Mutating a minibinder against a WYL domain-containing protein

The target is a WYL domain-containing protein from Luteolibacter, possibly a single domain of it.

Target sequence: MSVLSHASLDEIRRSINQRRRIRFIYRKVEVIAEPHLFGNFRKTRAFVLCAWTVHPEERWEYFRLAEMRDVDILLETFGAAREGFNPYDPKIEMVDTSVRI

Starting binder sequence: PLEELRRAVAESPFGFNLLVLWYENHAEEIARSLSEEGREAYARAKEAAAPLFEAREKDEELSEEDHRRIEEFALHFIVAAGKAEEFVAFLRSN

Backbone model:
Amino acid sequence: MSVLSHASLDEIRRSINQRRRIRFIYRKVEVIAEPHLFGNFRKTRAFVLCAWTVHPEERWEYFRLAEMRDVDILLETFGAAREGFNPYDPKIEMVDTSVRI
Amino acid sequence: PLEELRRAVAESPFGFNLLVLWYENHAEEIARSLSEEGREAYARAKEAAAPLFEAREKDEELSEEDHRRIEEFALHFIVAAGKAEEFVAFLRSN
Repeated sequence: MSVLSHASLDEIRRSINQRRRIRFIYRKVEVIAEPHLFGNFRKTRAFVLCAWTVHPEERWEYFRLAEMRDVDILLETFGAAREGFNPYDPKIEMVDTSVRI
Repeated sequence: PLEELRRAVAESPFGFNLLVLWYENHAEEIARSLSEEGREAYARAKEAAAPLFEAREKDEELSEEDHRRIEEFALHFIVAAGKAEEFVAFLRSN
């Protein structure tokens, strides 16, 4: 019955800048991911995080910030950006924060 | 205060995004801050806007008119709930 906390902009920015894995609840599923690019999604103008998901599946995914809950910035870091990362992702209209490559 | 908020949103690089995020995070608090008549109006407006928010959850493309509808809905009830100063502070911190 606990109320899950909303993700903050600051948490996401820090995780990207520090290249740290994050764990959060998204649509009732636990996700562990490597946050790479944060900005507004062109189609909906929603804040989204583009991240390499490690759990539950290994894939690139877009997460709506408004639906991320209980974000926990883990001690684990990722080194270089994951293969396939495009910091100029055409689906992102304006970039807030990005992993540097 | 409504016109002032519209300007603040328009002048912020992520103004629309911040507005909708703030609204989504405070929707219940807005309800608690409204009069009985305000809550009835809010409930009707939320029902009318629900398809737009559902489309956003499904990553469906929205028209400019749909974006304006979402923006006006959120601004109206932020003002009605007496939350304008709190929202402007949020905009300015981001």

All structures and binding effects described here come from computation rather than measurement.

The first trial, R56L, seems to diminish predicted affinity. Arg56, in the binder's third helix, hydrogen bonds to the backbone of target Thr44 and rests against Ala46, although it lies near the like-charged target Arg64. Leucine removes that repulsion but only leans on Thr44. Binder His67 picks up a bond to the Thr44 backbone, apparently without making up the loss, and the starting design remains the parent sequence.

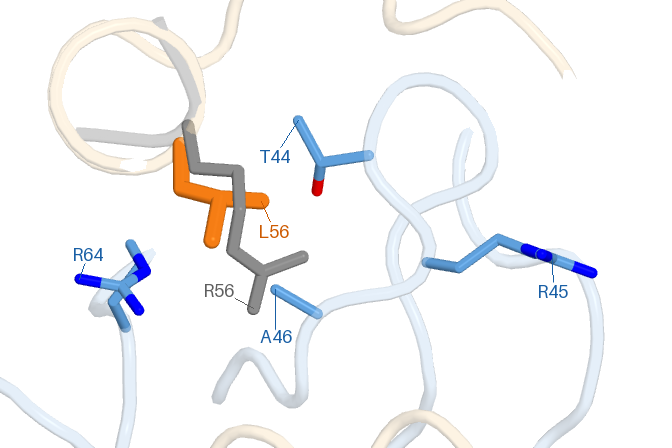
R56L beside target Thr44, Ala46 and Arg64, with the old side chain gray, the new one orange and target residues blue. Each close-up shows one of several predicted models, with close polar atoms joined by dashes; the text goes by what most predictions agree on, which may be fewer bonds.

For E61M, the computed result is weaker binding. Glu61, in a binder loop, lies against target Lys43, whereas methionine hardly reaches it. An acidic side chain probably suits this positively charged neighbor better, even without a salt bridge, and Glu61 is retained.

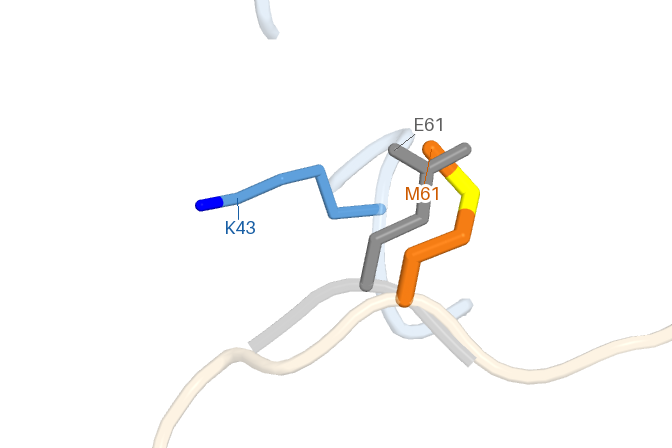
E61M and target Lys43.

With F14V/E57P, predicted affinity falls sharply. The ring of Phe14, in a binder loop, nestles among target Asn40, Phe47, Met94 and Asp96; the much shorter valine only grazes Asn40 and Met94. In the binder's third helix, proline forfeits the backbone hydrogen bond from Glu57 to target Arg27, and neighboring Arg56 loses its bond to target Thr44. Either mutation could account for the damage, and both are discarded.

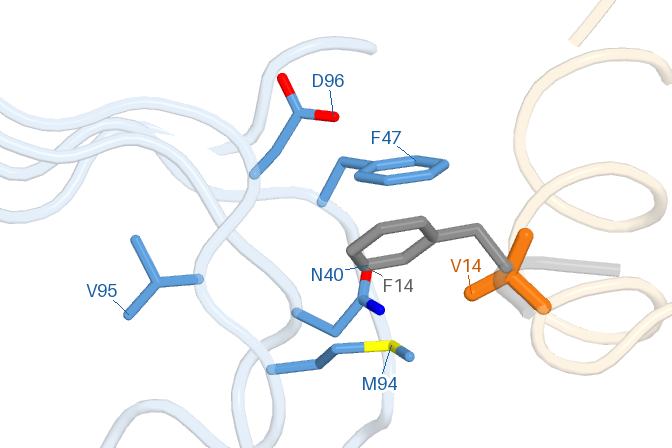
F14V among target Asn40, Phe47, Met94, Val95 and Asp96.

The F16Y/H67F pair boosts modelled affinity. Position 16, in the binder's second helix, touches target Arg45 both before and after, and position 67, in the fourth helix, likewise stays against target Thr44 and Arg45. The unchanged partners leave the gain unexplained, although a more hydrophobic ring at 67 may cover the nonpolar parts of these side chains better. Neither mutation can be credited alone, and both enter the parent sequence.

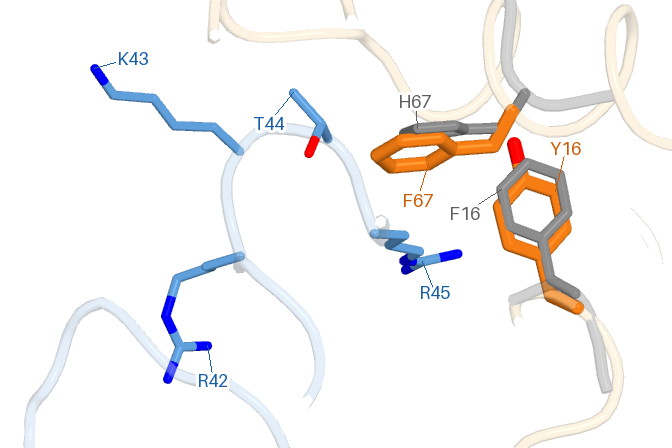
H67F and F16Y around target Arg42, Lys43, Thr44 and Arg45.

When R56L is made in this new parent sequence, the variant is predicted to bind tighter. Leucine again gives up the bond to the target Thr44 backbone, but now contacts both Thr44 and Arg64, putting a neutral side chain where like charges met. Binder Asn25 also gains a backbone hydrogen bond to target His6. The reversal from the first trial shows that a mutation's effect can depend on the rest of the sequence; perhaps leucine fits better with Phe67 sharing Thr44. R56L is carried forward.

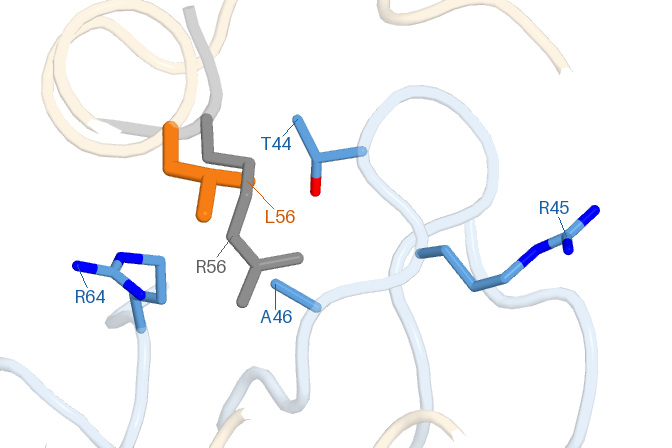
R56L with target Thr44, Arg45, Ala46 and Arg64.

In terms of predicted binding, the F67Y variant is impaired. Tyrosine keeps the ring's contacts with target Thr44 and Arg45 and adds hydrogen bonds to the backbone of Lys43 and Thr44. However, binder Leu62 loses its backbone pairing with Lys43, and binder Leu56 loses touch with Thr44. The hydroxyl appears to displace existing interactions, a cost that small gains elsewhere do not repay. Phe67 stays.

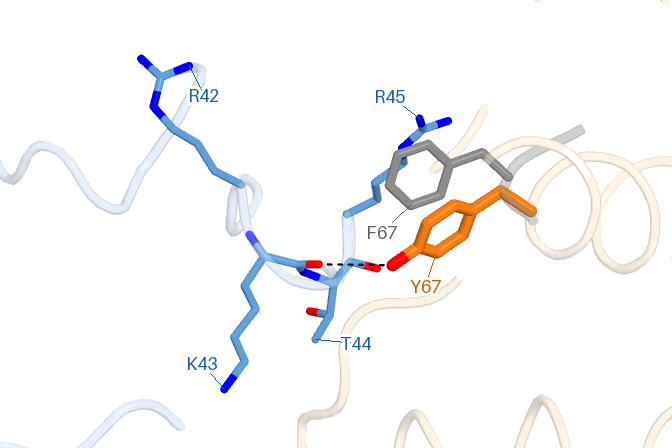
F67Y near target Arg42, Lys43, Thr44 and Arg45.

L62F seems, in the model, to lower affinity. This binder loop residue pairs with target Lys43 backbone to backbone, and phenylalanine preserves the bond while adding contact with target Thr44. The contacts do not explain the decline, and leucine is kept.

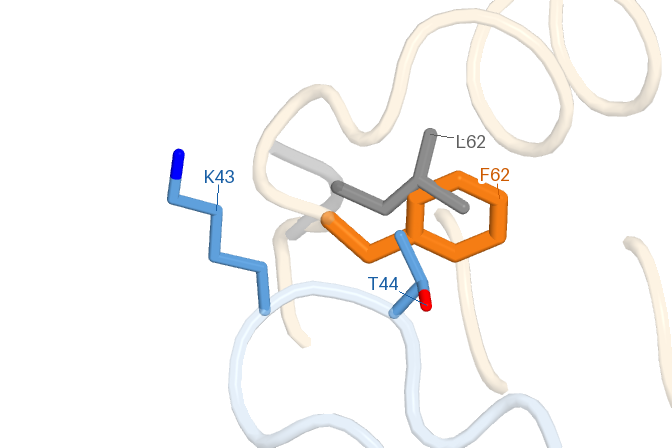
L62F beside target Lys43 and Thr44.

The calculation for N25S gives weaker binding. Asn25, in the binder's second helix, sits against target His6 and hydrogen bonds to it through both side chain and backbone. Serine scarcely meets the histidine, so it is probably too short to hold this part of the target. The mutation is dropped.

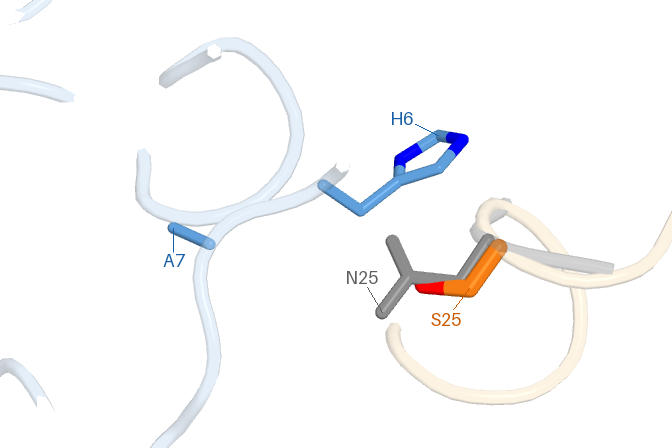
N25S near target His6 and Ala7.

With E64D/N94H, the binder's expected affinity falls. Aspartate at 64, in the binder's fourth helix, maintains the salt bridge to target Arg45, and histidine at the binder's C terminus touches target Leu9 as asparagine did. Binder Leu21 does lose contact with Leu9, but the decline cannot be assigned to either mutation. Neither is adopted.

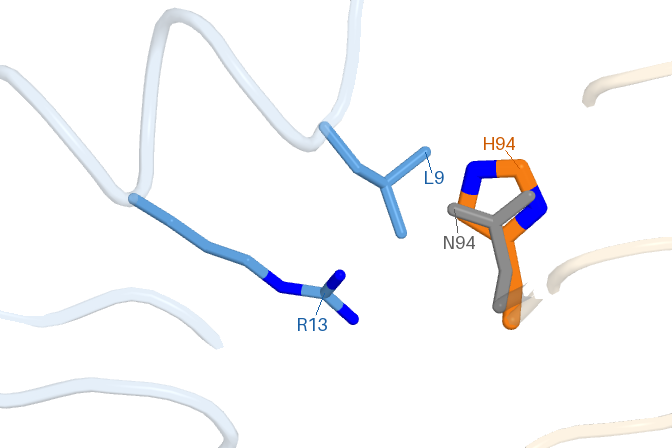
N94H with target Leu9 and Arg13.

The E24Q/F67N pair severely compromises predicted affinity. Glu24, in the binder's second helix, forms a salt bridge with target Arg64; neutral glutamine cannot, and retains only the contact with target Ala66. Small, polar Asn67 leaves target Thr44 and Arg45 largely uncovered. Further contacts lapse, including that of binder Leu56 with Arg64. Lost charge pairing and lost nonpolar bulk are both plausible causes, and the parent sequence stands.

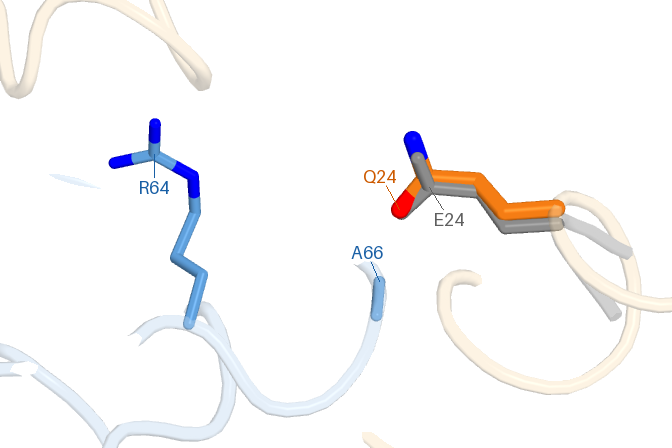
E24Q facing target Arg64 and Ala66.

Set against the parent sequence, the N17Y variant is predicted to bind more weakly. Asn17, in the binder's second helix, hydrogen bonds to the backbone of target Arg45 and touches Phe47. Tyrosine spreads across target Asn40, Arg45, Phe47 and Met94 and bonds to Glu93, but sacrifices the bond to the Arg45 backbone, while binder Leu56 slips off target Arg64. A well-placed polar group seems to matter more here than a broad contact surface, and tyrosine is rejected.

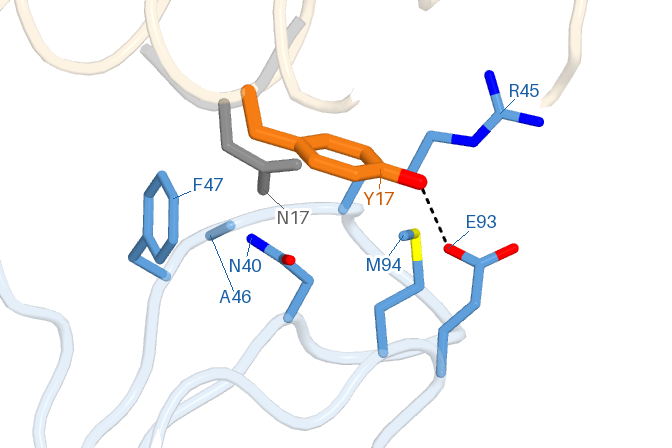
N17Y among target Asn40, Arg45, Phe47, Glu93 and Met94.

As for computed binding, the N17S/L21S variant is essentially unchanged. Ser17 keeps the bond to the target Arg45 backbone and adds one to Asn40. A turn further along the helix, binder Leu21 fills a hydrophobic patch formed by target Leu9, Phe47, Leu65 and Ala66, which serine mostly vacates. A gain at one position may be masking a loss at the other. The pair is not adopted.

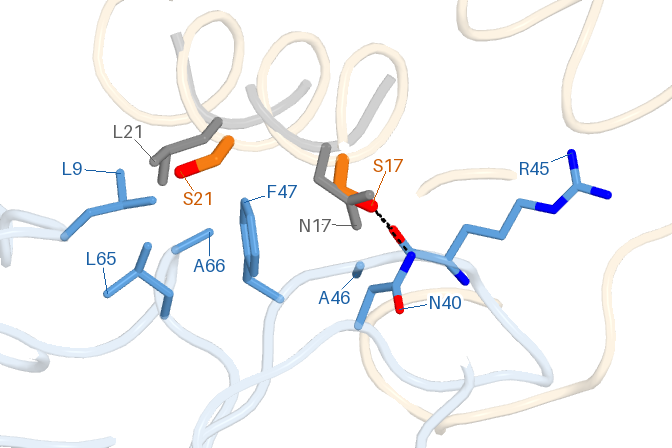
N17S and L21S with target Leu9, Asn40, Arg45, Phe47, Leu65 and Ala66.

N17S alone seems to enhance predicted affinity. The compact hydroxyl side chain bonds to both target Asn40 and the Arg45 backbone while staying against Phe47. Elsewhere, binder Leu62 and Phe90 gain contacts with target Thr44 and Leu9, respectively, although binder Asp59 loses a backbone bond to target Lys43. The comparison with the previous trial suggests that L21S cancelled this benefit, and thus that Leu21 is useful. N17S joins the parent sequence.

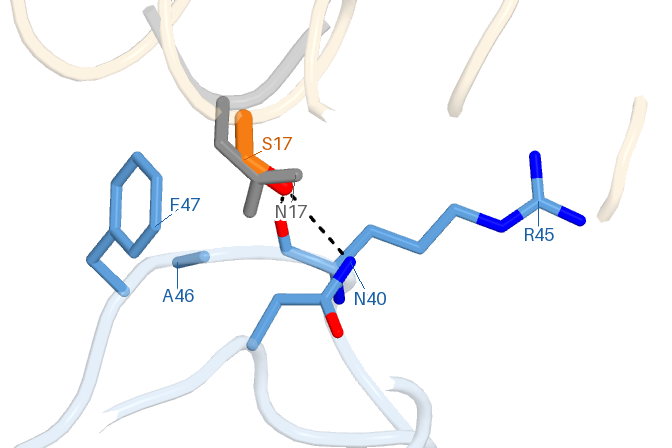
N17S with target Asn40, Arg45, Ala46 and Phe47.

For N25H, the computation shows about the same binding. Histidine loses the side-chain hydrogen bond to target His6 but, unlike serine, preserves the backbone bond and close contact. Enough bulk to reach His6 may therefore matter more than the amide itself. With no advantage from the change, Asn25 remains.

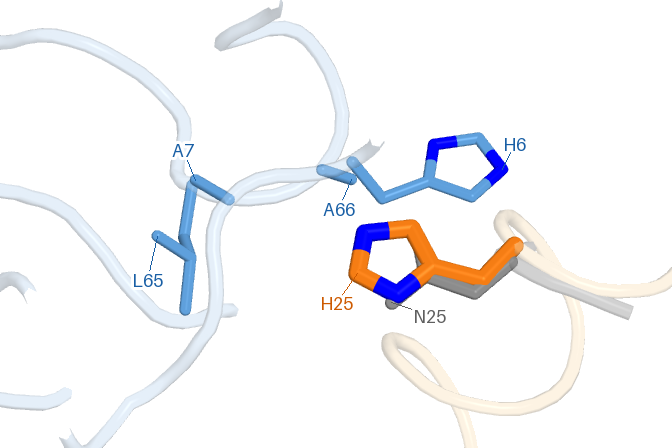
N25H near target His6, Ala7, Leu65 and Ala66.

With E60L, modelled affinity drops. This binder loop position only brushes target Lys43 and Thr44 with either side chain, so direct contacts offer little explanation. Binder Asn25 loses its backbone bond to target His6, and binder Leu56 its contact with target Arg64, which suggests an indirect effect; removing an acid near a basic surface may also contribute. Glu60 is kept.

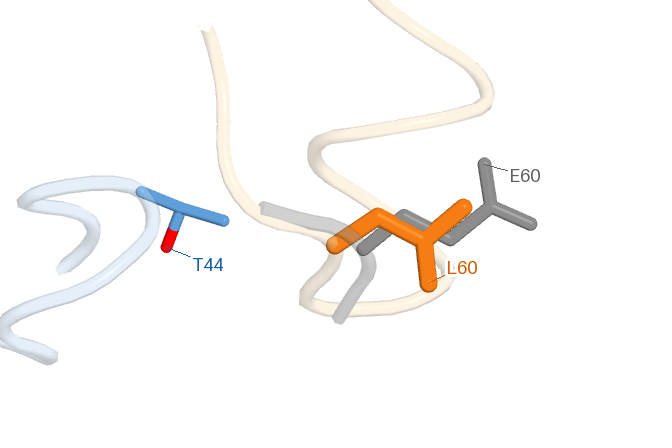
E60L near target Thr44.

The L56M mutation leaves predicted affinity much as it was. Methionine contacts target Thr44 and Arg64 as leucine does, and also reaches Ala46, to no evident benefit. In this background either uncharged, hydrophobic side chain appears to serve, and the parent sequence keeps leucine.

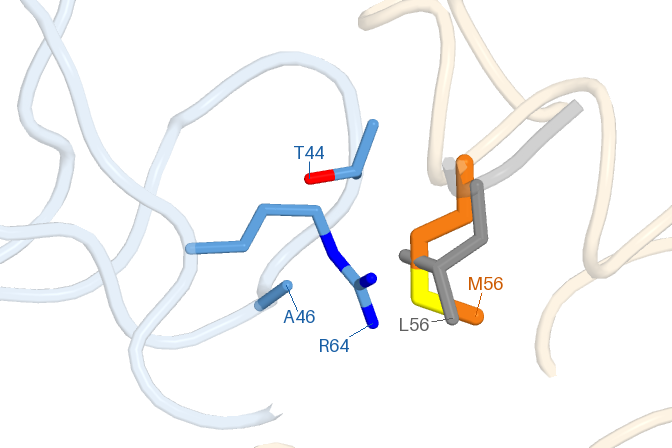
L56M against target Thr44, Ala46 and Arg64.

The N94E variant and the parent sequence are expected to bind about equally. At the binder's C terminus, glutamate stays against target Leu9 and turns a hydrogen bond with target Arg13 into a salt bridge. It also brings a negative charge close to target Asp10, so attraction and repulsion may cancel. Asn94 is retained.

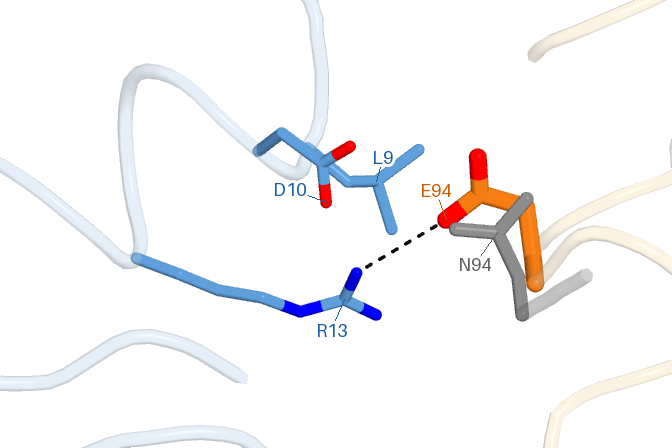
N94E with target Leu9, Asp10 and Arg13.

In predicted binding, the F67L variant is little changed. Leucine gives up contact with target Thr44 but still lies along Arg45. Taken with the other residues tried at binder position 67, this suggests that nonpolar bulk matters more than aromaticity. Phenylalanine stays in place.

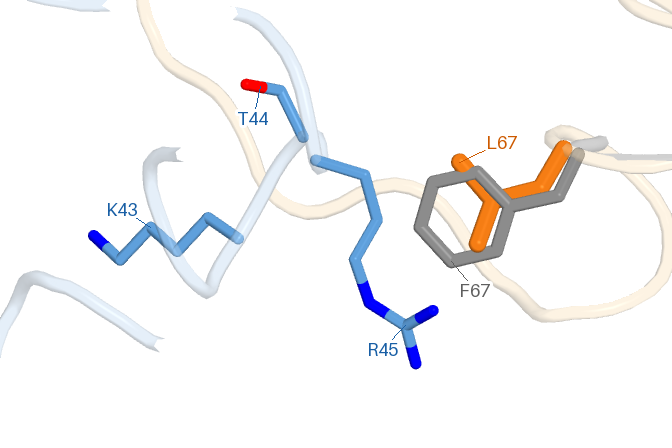
F67L beside target Lys43, Thr44 and Arg45.

L18A seems to leave computed affinity intact. Leu18, in the binder's second helix, rests on target Phe47, which alanine only skims. Binder Asn94 gains a backbone bond to target Arg13, while binder Leu56 loses contact with target Arg64. Leu18 may be dispensable because binder Phe14, Ser17 and Leu21 also surround Phe47, but the mutation brings no gain and is not carried forward.

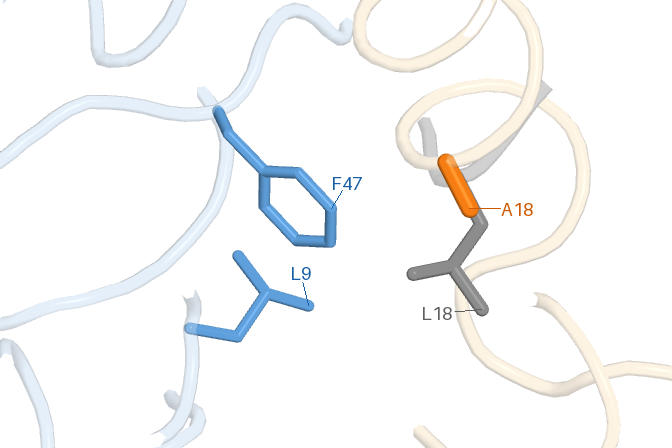
L18A near target Leu9 and Phe47.

The best design overall is F16Y/N17S/R56L/H67F. It is predicted to bind far better than the starting design, and its interface is modelled with confidence.

Final binder sequence: PLEELRRAVAESPFGYSLLVLWYENHAEEIARSLSEEGREAYARAKEAAAPLFEALEKDEELSEEDFRRIEEFALHFIVAAGKAEEFVAFLRSN

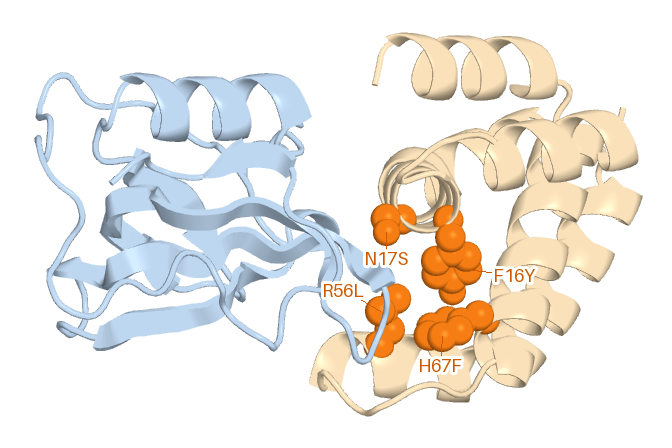
The final complex, with the target pale blue, the binder pale orange and the side chains that differ from the start as orange spheres.

The predictions favor a binder that covers the target's hydrophobic surface around Phe47, with Phe14 reaching toward Met94 and Leu21 toward Leu9, Leu65 and Ala66. The evidence for both binder residues comes from paired mutations, while neighboring Leu18 can shrink at little cost. Between them, binder position 17 does best with a small polar side chain that bonds to target Asn40 and the Arg45 backbone. Position 25 calls for asparagine or histidine, large enough to engage target His6.

Around target Thr44, Arg45 and Arg64, the predictions favor phenylalanine or leucine at binder position 67 and, once Tyr16 and Phe67 are present, leucine or methionine at 56. They also favor keeping the binder's acidic residues along this basic surface: Glu60 and Glu61 near target Lys43 and, less certainly, Glu24 and Glu64 paired with target Arg64 and Arg45. The changes to avoid are tyrosine at 17 or 67, phenylalanine at 62, serine at 25, and the pairs F14V/E57P, E24Q/F67N and E64D/N94H. Added contacts do not reliably improve predicted binding, especially when they cost an existing hydrogen bond to the target's backbone between Lys43 and Arg45.